A binder for this site has to cover greasy side chains while also accommodating the acidic, basic and polar groups that lie right beside them. The site, a surface of helices and loops, belongs to ribosomal RNA large subunit methyltransferase H from Bacteroidota.

Target sequence: MAIKFIVVGNTKEKFYRQSEDEYLKRLNKYCKLQYVVIPSSKKSILREECLRMEEEQLQKHIGQMDYVILMDEKGEEYSSRKFAKKLNENLVHRANLTFIIGGAFGFSDVIRARANDLWSLSRLTFPHHLVRTIFLEQLYRAFTILNGEKYHND

Starting minibinder, 92 residues: GLSEEERRERYARLLRRFREAAEDFEAAAEEAAEDGGEENDRAFHRAFIVTILEFLELQRAAENEEEYREVEREMREVFRGYPEFYELLFGR

This is the structural model for those sequences.
Amino acid sequence: MAIKFIVVGNTKEKFYRQSEDEYLKRLNKYCKLQYVVIPSSKKSILREECLRMEEEQLQKHIGQMDYVILMDEKGEEYSSRKFAKKLNENLVHRANLTFIIGGAFGFSDVIRARANDLWSLSRLTFPHHLVRTIFLEQLYRAFTILNGEKYHND
Amino acid sequence: GLSEEERRERYARLLRRFREAAEDFEAAAEEAAEDGGEENDRAFHRAFIVTILEFLELQRAAENEEEYREVEREMREVFRGYPEFYELLFGR
Repeated sequence: MAIKFIVVGNTKEKFYRQSEDEYLKRLNKYCKLQYVVIPSSKKSILREECLRMEEEQLQKHIGQMDYVILMDEKGEEYSSRKFAKKLNENLVHRANLTFIIGGAFGFSDVIRARANDLWSLSRLTFPHHLVRTIFLEQLYRAFTILNGEKYHND
Repeated sequence: GLSEEERRERYARLLRRFREAAEDFEAAAEEAAEDGGEENDRAFHRAFIVTILEFLELQRAAENEEEYREVEREMREVFRGYPEFYELLFGR
């Protein structure tokens, strides 16, 4: 199974980078996860320019046949079991599944129009360096549920 | 859907899971403070992330004012000794 996970900006804190690496290792036994980090824009540029630059970079990594899910606070929010169910449905039906976490300004209209679905981790606004590791933990939890492993039994 | 009894039982189960995750986080934090190697730092950070995810599950399960206040109180209790993380979650 192949999953692409695209995020905007490098993780600067050592703790958070180490956590990302740990989740990537754990996930490797369940899927082939391609972790893609695109450059973030400088803080001094306008919102529209930031979104345009990020759009250009994102489009380079989104294949024509990708099923694209944007992680966005306006998306559908799922419990761990429902997230696992939705993940499985997409893995069964899609050859290439791509998740994207946007930068500080979210997504351009072009990227939103390209997206096939919107999912949400939470209504809470998490710092950039946390949201990606929370997603990776959620993804790992989903695979343990799908494989009947004892991680978070309800 | 779930009956009200089944919903309350699920909420109670998630609250216990959150408390267990919080205990693991506190233990991992203590270990990292005493012997801060890369392995202990990773264990600490993972326990932190797991605690957040359990909190989100619990928060989504709460359906009344008593439960909302309990969830907020539980989260504040876990992070009161970790002001950098508390500010990260509740600050601006």

Every structure and outcome here is computed rather than measured, so read each effect on binding as a prediction.

The binder's second helix supplies most of the starting interface. Its I49, I52, L53 and L56 lie across a target patch that includes F126, I134 and E137, with polar side chains on either flank. Each step is compared with the working design, meaning the best one so far.

True or false: the variant with E54→L, Q59→K and V78→A would outperform the starting design. False: it is predicted to bind far worse, and no reliable pose emerges. Binder E54 forms a salt bridge with target R141 and a hydrogen bond with target H152, neither of which a leucine side chain can make. Binder Q59 only grazes target L124, and V78, in helix 3, has no steady target contact. The lost acid is a plausible cause, though it is not isolated here.

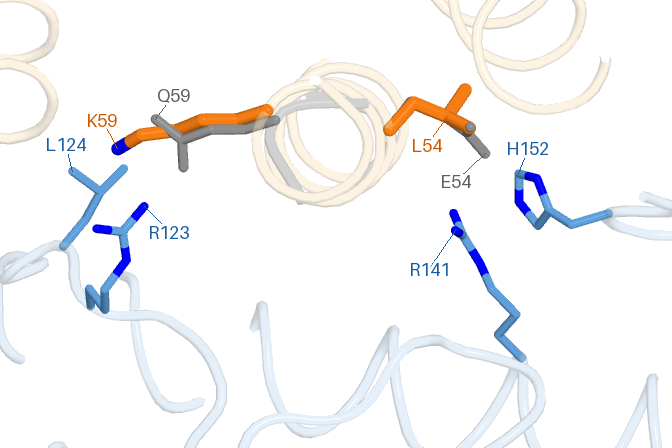
Q59→K and E54→L are overlaid near target R123, L124, R141 and H152, with old side chains gray, new ones orange and target residues blue. These views use one predicted model apiece and draw its polar contacts as dashes; only those that persist from model to model count as bonds in the text.

Can R13→E, L53→N and E57→L be regarded as beneficial? No, they are predicted to be highly detrimental, leaving the binder's placement uncertain. Binder L53 rests against target E137, Q138 and R141, while binder E57 hydrogen bonds to target S80, including its backbone. The substitutions make a greasy contact polar and a polar contact greasy, and either could hurt. The charge reversal at R13, in helix 1, affects only a marginal contact with target D154.

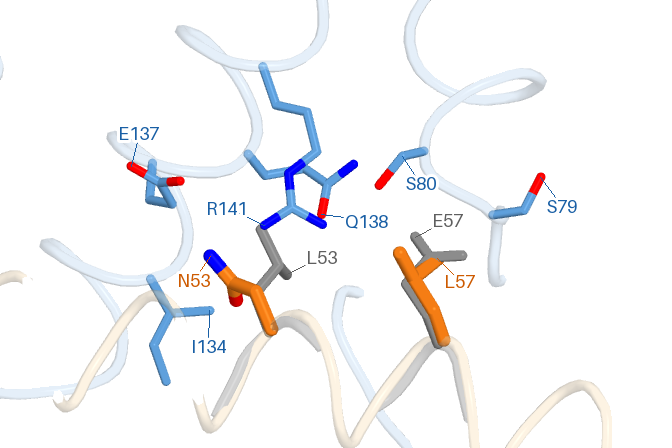
L53→N and E57→L are overlaid near target S80, E137, Q138 and R141.

Does the variant with F48→V, E54→M and F55→Y bind less tightly than the working design? Yes, far less tightly by prediction, with no dependable pose. Binder F48 and F55 merely brush target L130 and L124, respectively. Suspicion again falls on losing the salt bridge to target R141, although the two phenylalanines may also support the binder's fold.

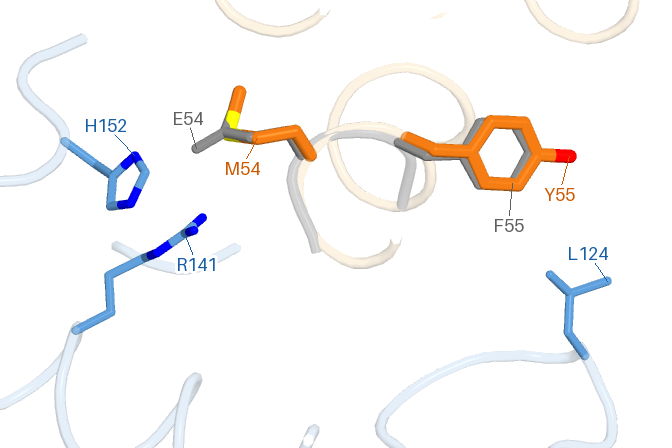
E54→M and F55→Y are overlaid near target L124, R141 and H152.

True or false: the L14→M variant would outperform the working design. True: it is predicted to bind far better, and M14 is carried forward. Neither side chain at this helix 1 position touches the target steadily. Elsewhere, binder R46 loses its hydrogen bond to target Y151, and binder E57 its contact with target S79. The contacts do not explain the gain; perhaps flexible methionine adjusts how the binder's helices fit together.

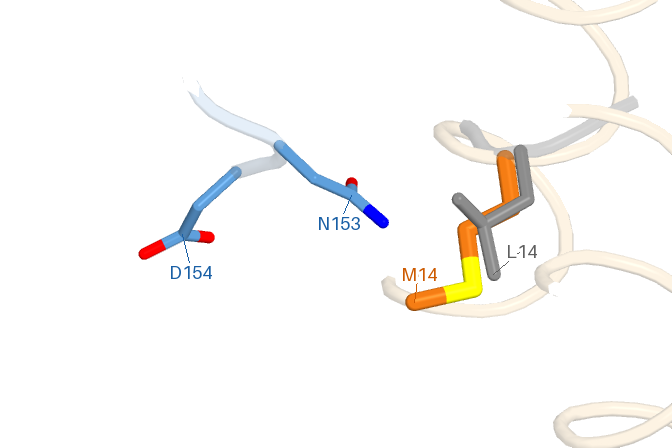
L14→M is shown with target N153 and D154.

Is R46→A beneficial for engaging the target? No, the predicted loss is large. Binder R46 sits close to the like charge of target R26, but it also forms a salt bridge with target E137. Alanine gives up that bridge and only skims target Y23 and R26. The long, charged side chain seems to be worth more than the repulsion costs.

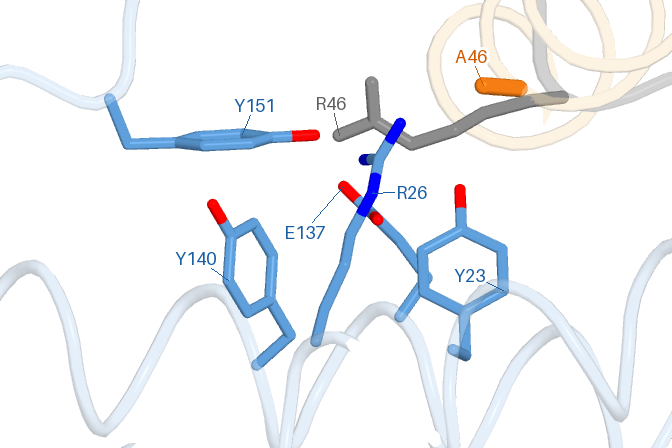
R46→A is shown with target Y23, R26 and E137.

Do R13→K, L53→M and L89→F loosen binding? Yes, modelled binding is weaker. Binder K13 gains a hydrogen bond to the backbone of target N153, and M53 keeps leucine's partners. In helix 4, F89 loses the contact L89 makes with target F126, while binder F85 and L88 settle against target L130 and F126. The bulkier ring may fit poorly, but no single substitution can be blamed.

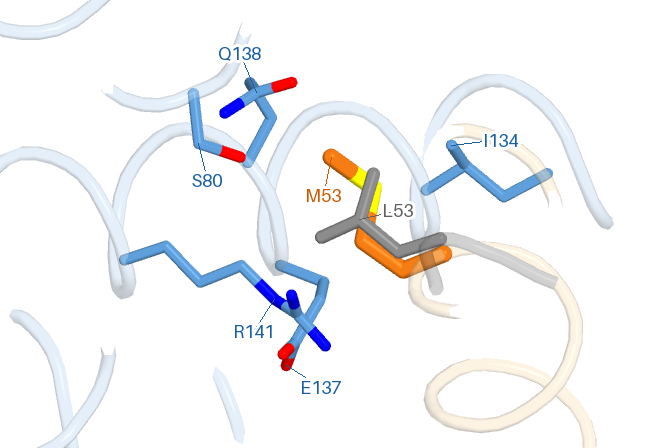
L53→M is shown with target E137, Q138 and R141.

Would the variant with R17→K, E38→D and L56→N outperform the working design? No, it is expected to fall far short. Binder position 17 loses faint contacts with target N153 and D154, and the shorter D38 loses a salt bridge to target K14. Binder L56 leans on target S122, whereas N56 only grazes it and target L121, F126 and I134, a greasy setting that probably suits an amide poorly. A new contact between binder Y68 and target R123 does not rescue the combination.

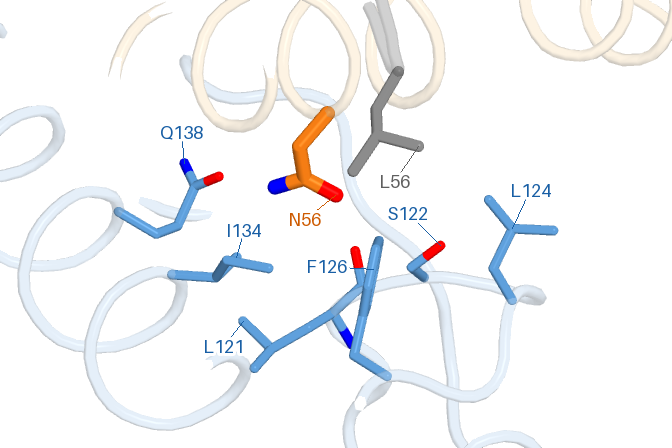
L56→N is shown with target L121, S122, F126 and I134.

Can L56→F be regarded as beneficial? No, it is predicted to be detrimental. The ring presses against target L121, S122, F126 and I134, and binder E57 regains target S79, so contacts alone do not explain the decline. Taken with the asparagine variant, this suggests that position 56 needs leucine's size and shape as well as its greasiness.

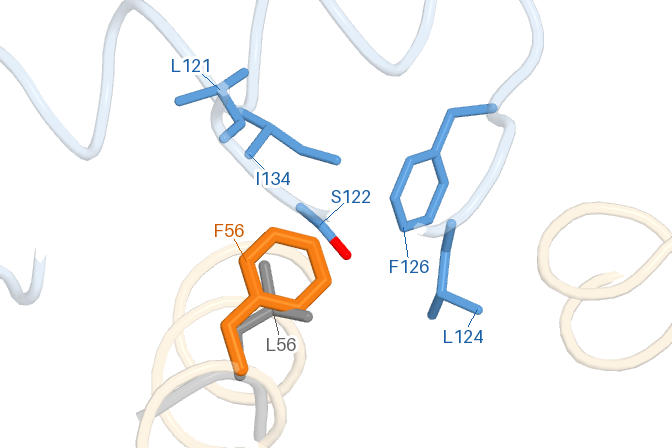
L56→F is shown with target L121, S122, F126 and I134.

True or false: the R60→L variant binds less tightly than the working design. True, predicted binding is weaker. Binder R60 lightly touches target loop residues E77 through S80 and L121, while leucine makes firmer contact with target E77, Y78 and S79. Closer packing apparently cannot replace a positive, hydrogen-bonding group beside this acidic loop.

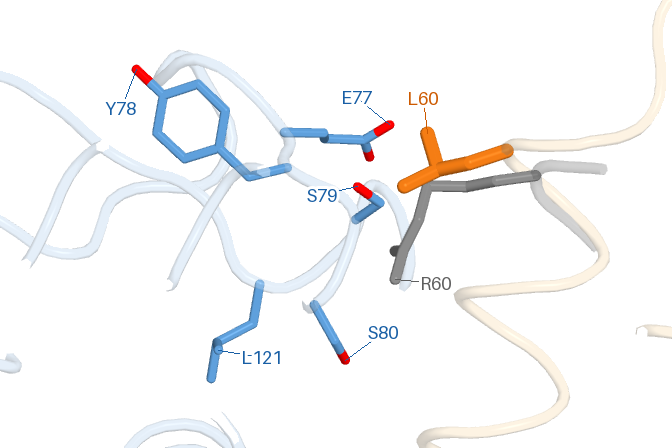
R60→L is shown with target E77, Y78, S79, S80 and L121.

Would the E54→K variant outperform the working design? No, it is predicted to do far worse and finds no convincing pose. The salt bridge from binder E54 to target R141 is lost, and lysine would bring a positive charge toward that arginine. This single substitution strengthens the inference from the leucine and methionine variants that position 54 needs an acid.

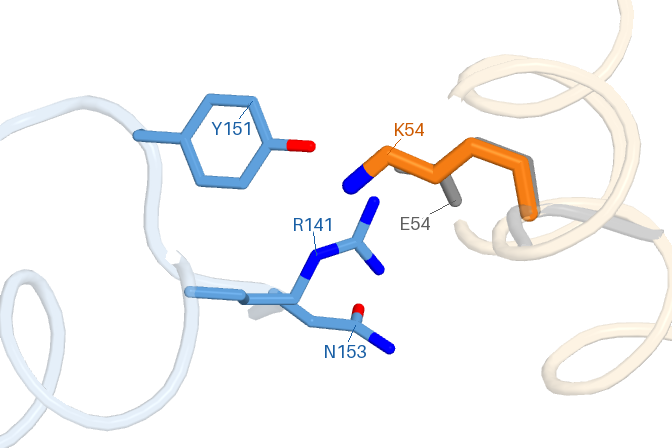
E54→K is overlaid near target R141, Y151 and N153.

Do I49→V, L53→I and E57→R benefit the design? No, computed binding is much worse, and the pose becomes uncertain. Valine shortens binder I49, which lies against target T133, I134 and E137, and isoleucine moves the branch point at position 53. Arginine replaces the acid that hydrogen bonds to target S80 with a donor that target R141 might repel. Any of these could contribute.

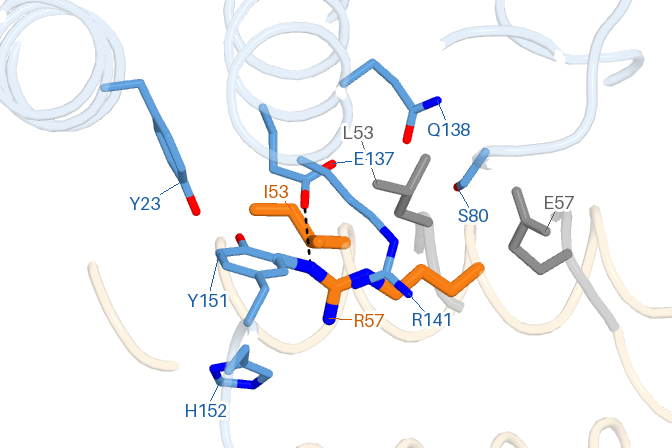
E57→R and L53→I are shown with target S80, E137, Q138 and R141.

True or false: the R13→H variant binds less tightly. False: predicted binding is roughly equal, and the working design keeps R13. Arginine only brushes target D154 and histidine has no steady partner, so little seems to be at stake.

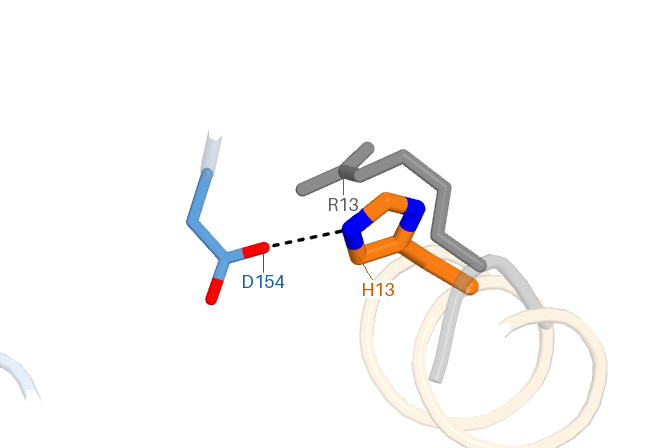
R13→H is shown with target D154.

Would the variant with R42→L, H45→Y and V50→I outperform the working design? Yes, it is predicted to bind better, and all three substitutions are kept. Binder R42 hardly reaches target Q18 and E22, whereas L42 nestles against target K14, F15 and Q18. Binder Y45 keeps target F15 but gives up histidine's contacts with target Y16 and S19, including a hydrogen bond. Binder I50 loses valine's contact with target E137.

Elsewhere, binder R13 and R17 gain hydrogen bonds to the backbone of the target's C-terminal end, and binder E65 pairs with target R123. Better nonpolar coverage of target F15 may help, but the credit belongs to the set.

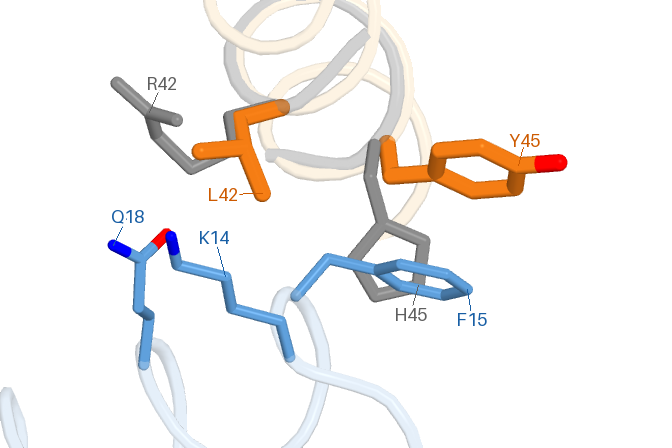
H45→Y and R42→L are overlaid near target K14, F15 and Q18.

Can E57→Q be regarded as beneficial? No, it is predicted to be highly detrimental. In the current working design, binder E57 both hydrogen bonds to target S80 and forms a salt bridge with target R141. Glutamine keeps the hydrogen bond and still touches R141, but the bridge goes, as does one between binder R46 and target E22. Since the two side chains are so alike in shape, charge is the likely difference.

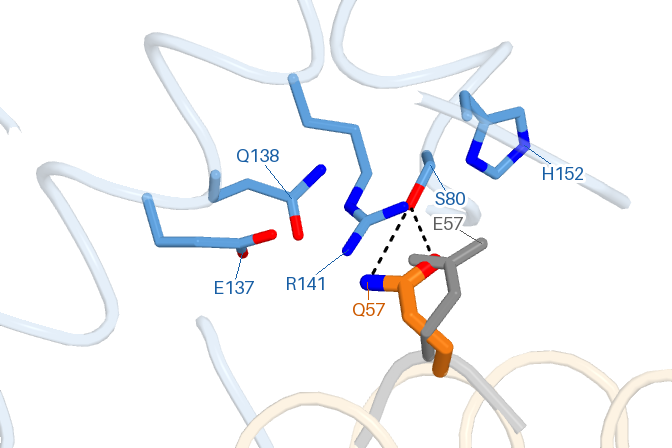
E57→Q is shown with target S80, Q138 and R141.

Does the E54→D variant bind less tightly? No, it is predicted to bind more tightly, and D54 joins the working design. By this point binder E54 has no steady target contact, and aspartate restores the salt bridge to target R141 as the pose shifts. Binder E38 gains a hydrogen bond to target Q18, and L42 and Y45 reach target S19, while helix 1 releases target N153 and D154. The shorter acid may let helix 2 sit more favorably.

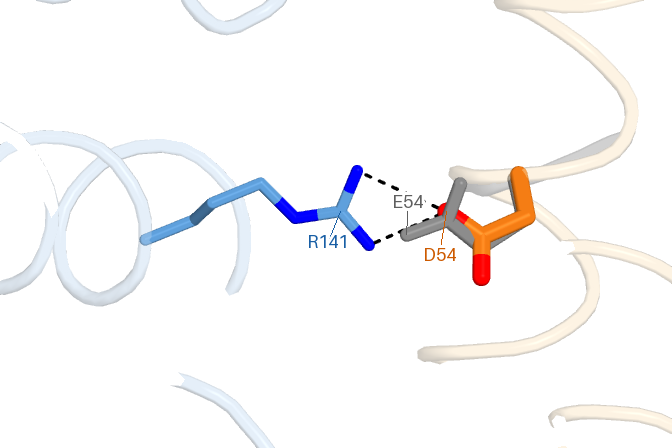
E54→D is overlaid near target R141.

True or false: R60→L, made in this newer working design, would improve on it. False: predicted binding is far worse, with no trustworthy pose. Binder R60 now rests against target E77 and hydrogen bonds to the backbone of target Y78 and L121. Leucine's side chain cannot make those bonds, which may be why the same substitution costs more than before.

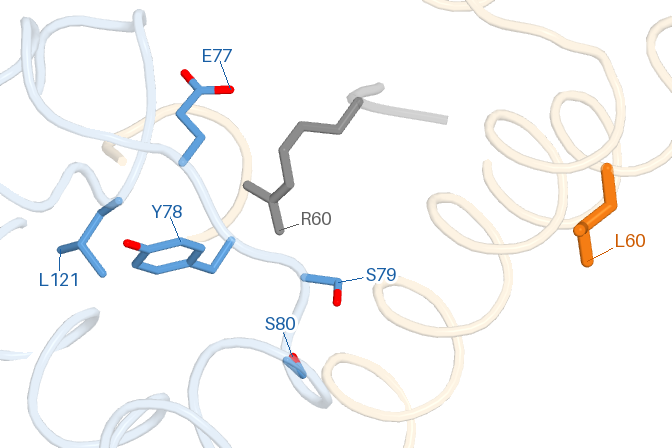
R60→L is overlaid near target E77, Y78 and L121.

Is D41→A beneficial for engaging the target? No, it is predicted to be inconsequential, and D41 stays. Both side chains touch target F15, so the charge seems unnecessary for that contact. Binder Y45 also picks up target L130, with no clear benefit.

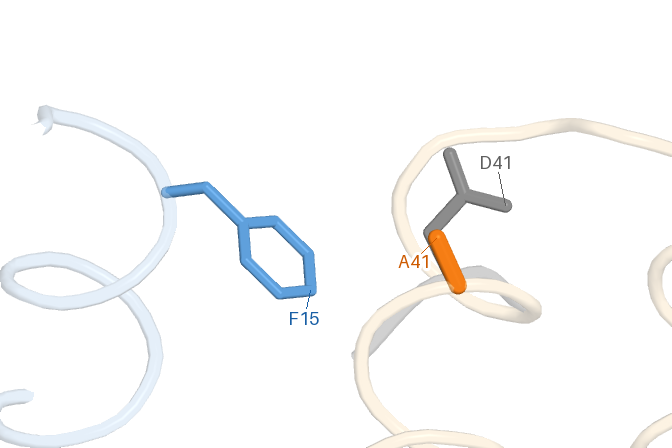
D41→A is shown with target F15.

The best design overall carries L14→M, R42→L, H45→Y, V50→I and E54→D. It is predicted to bind far better than the start, with a confidently modelled interface.

Final sequence: GLSEEERRERYARMLRRFREAAEDFEAAAEEAAEDGGEENDLAFYRAFIITILDFLELQRAAENEEEYREVEREMREVFRGYPEFYELLFGR

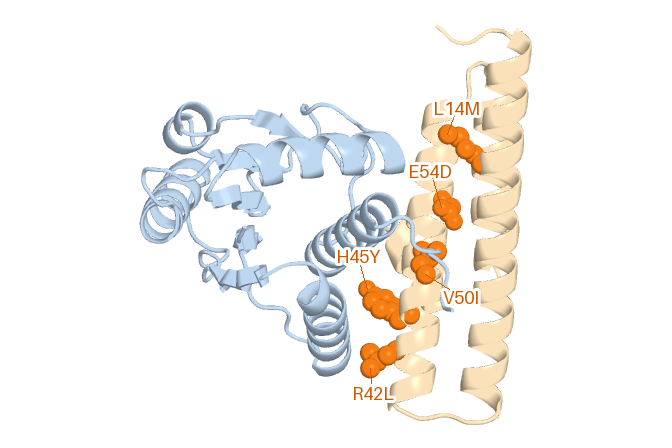
The final complex has the target in pale blue, the binder in pale orange and side chains that differ from the start as orange spheres.

For this target, the predictions favor a binder helix with a nonpolar center and well-placed charges around it. Binder I49, I52, L53 and L56 cover the region around target F126, I134 and E137, helped by L89 from helix 4. Binder L42 and Y45, favored as a set with I50, cover target F15 and S19. Away from the interface, methionine is preferred to leucine at binder position 14.

The favored binder charges are an acid at 54, preferably aspartate, facing target R141; glutamate at 57 by target S80; arginine at 46 by target E137; and arginine at 60 reaching the backbone of target Y78 and L121. Histidine at binder position 13 and alanine at 41 are tolerated. The predictions argue against removing or reversing those favored charges and against an aromatic phenylalanine at 56. Less certainly, since the evidence comes from combined substitutions, they also argue against polar or reshaped side chains in the nonpolar center.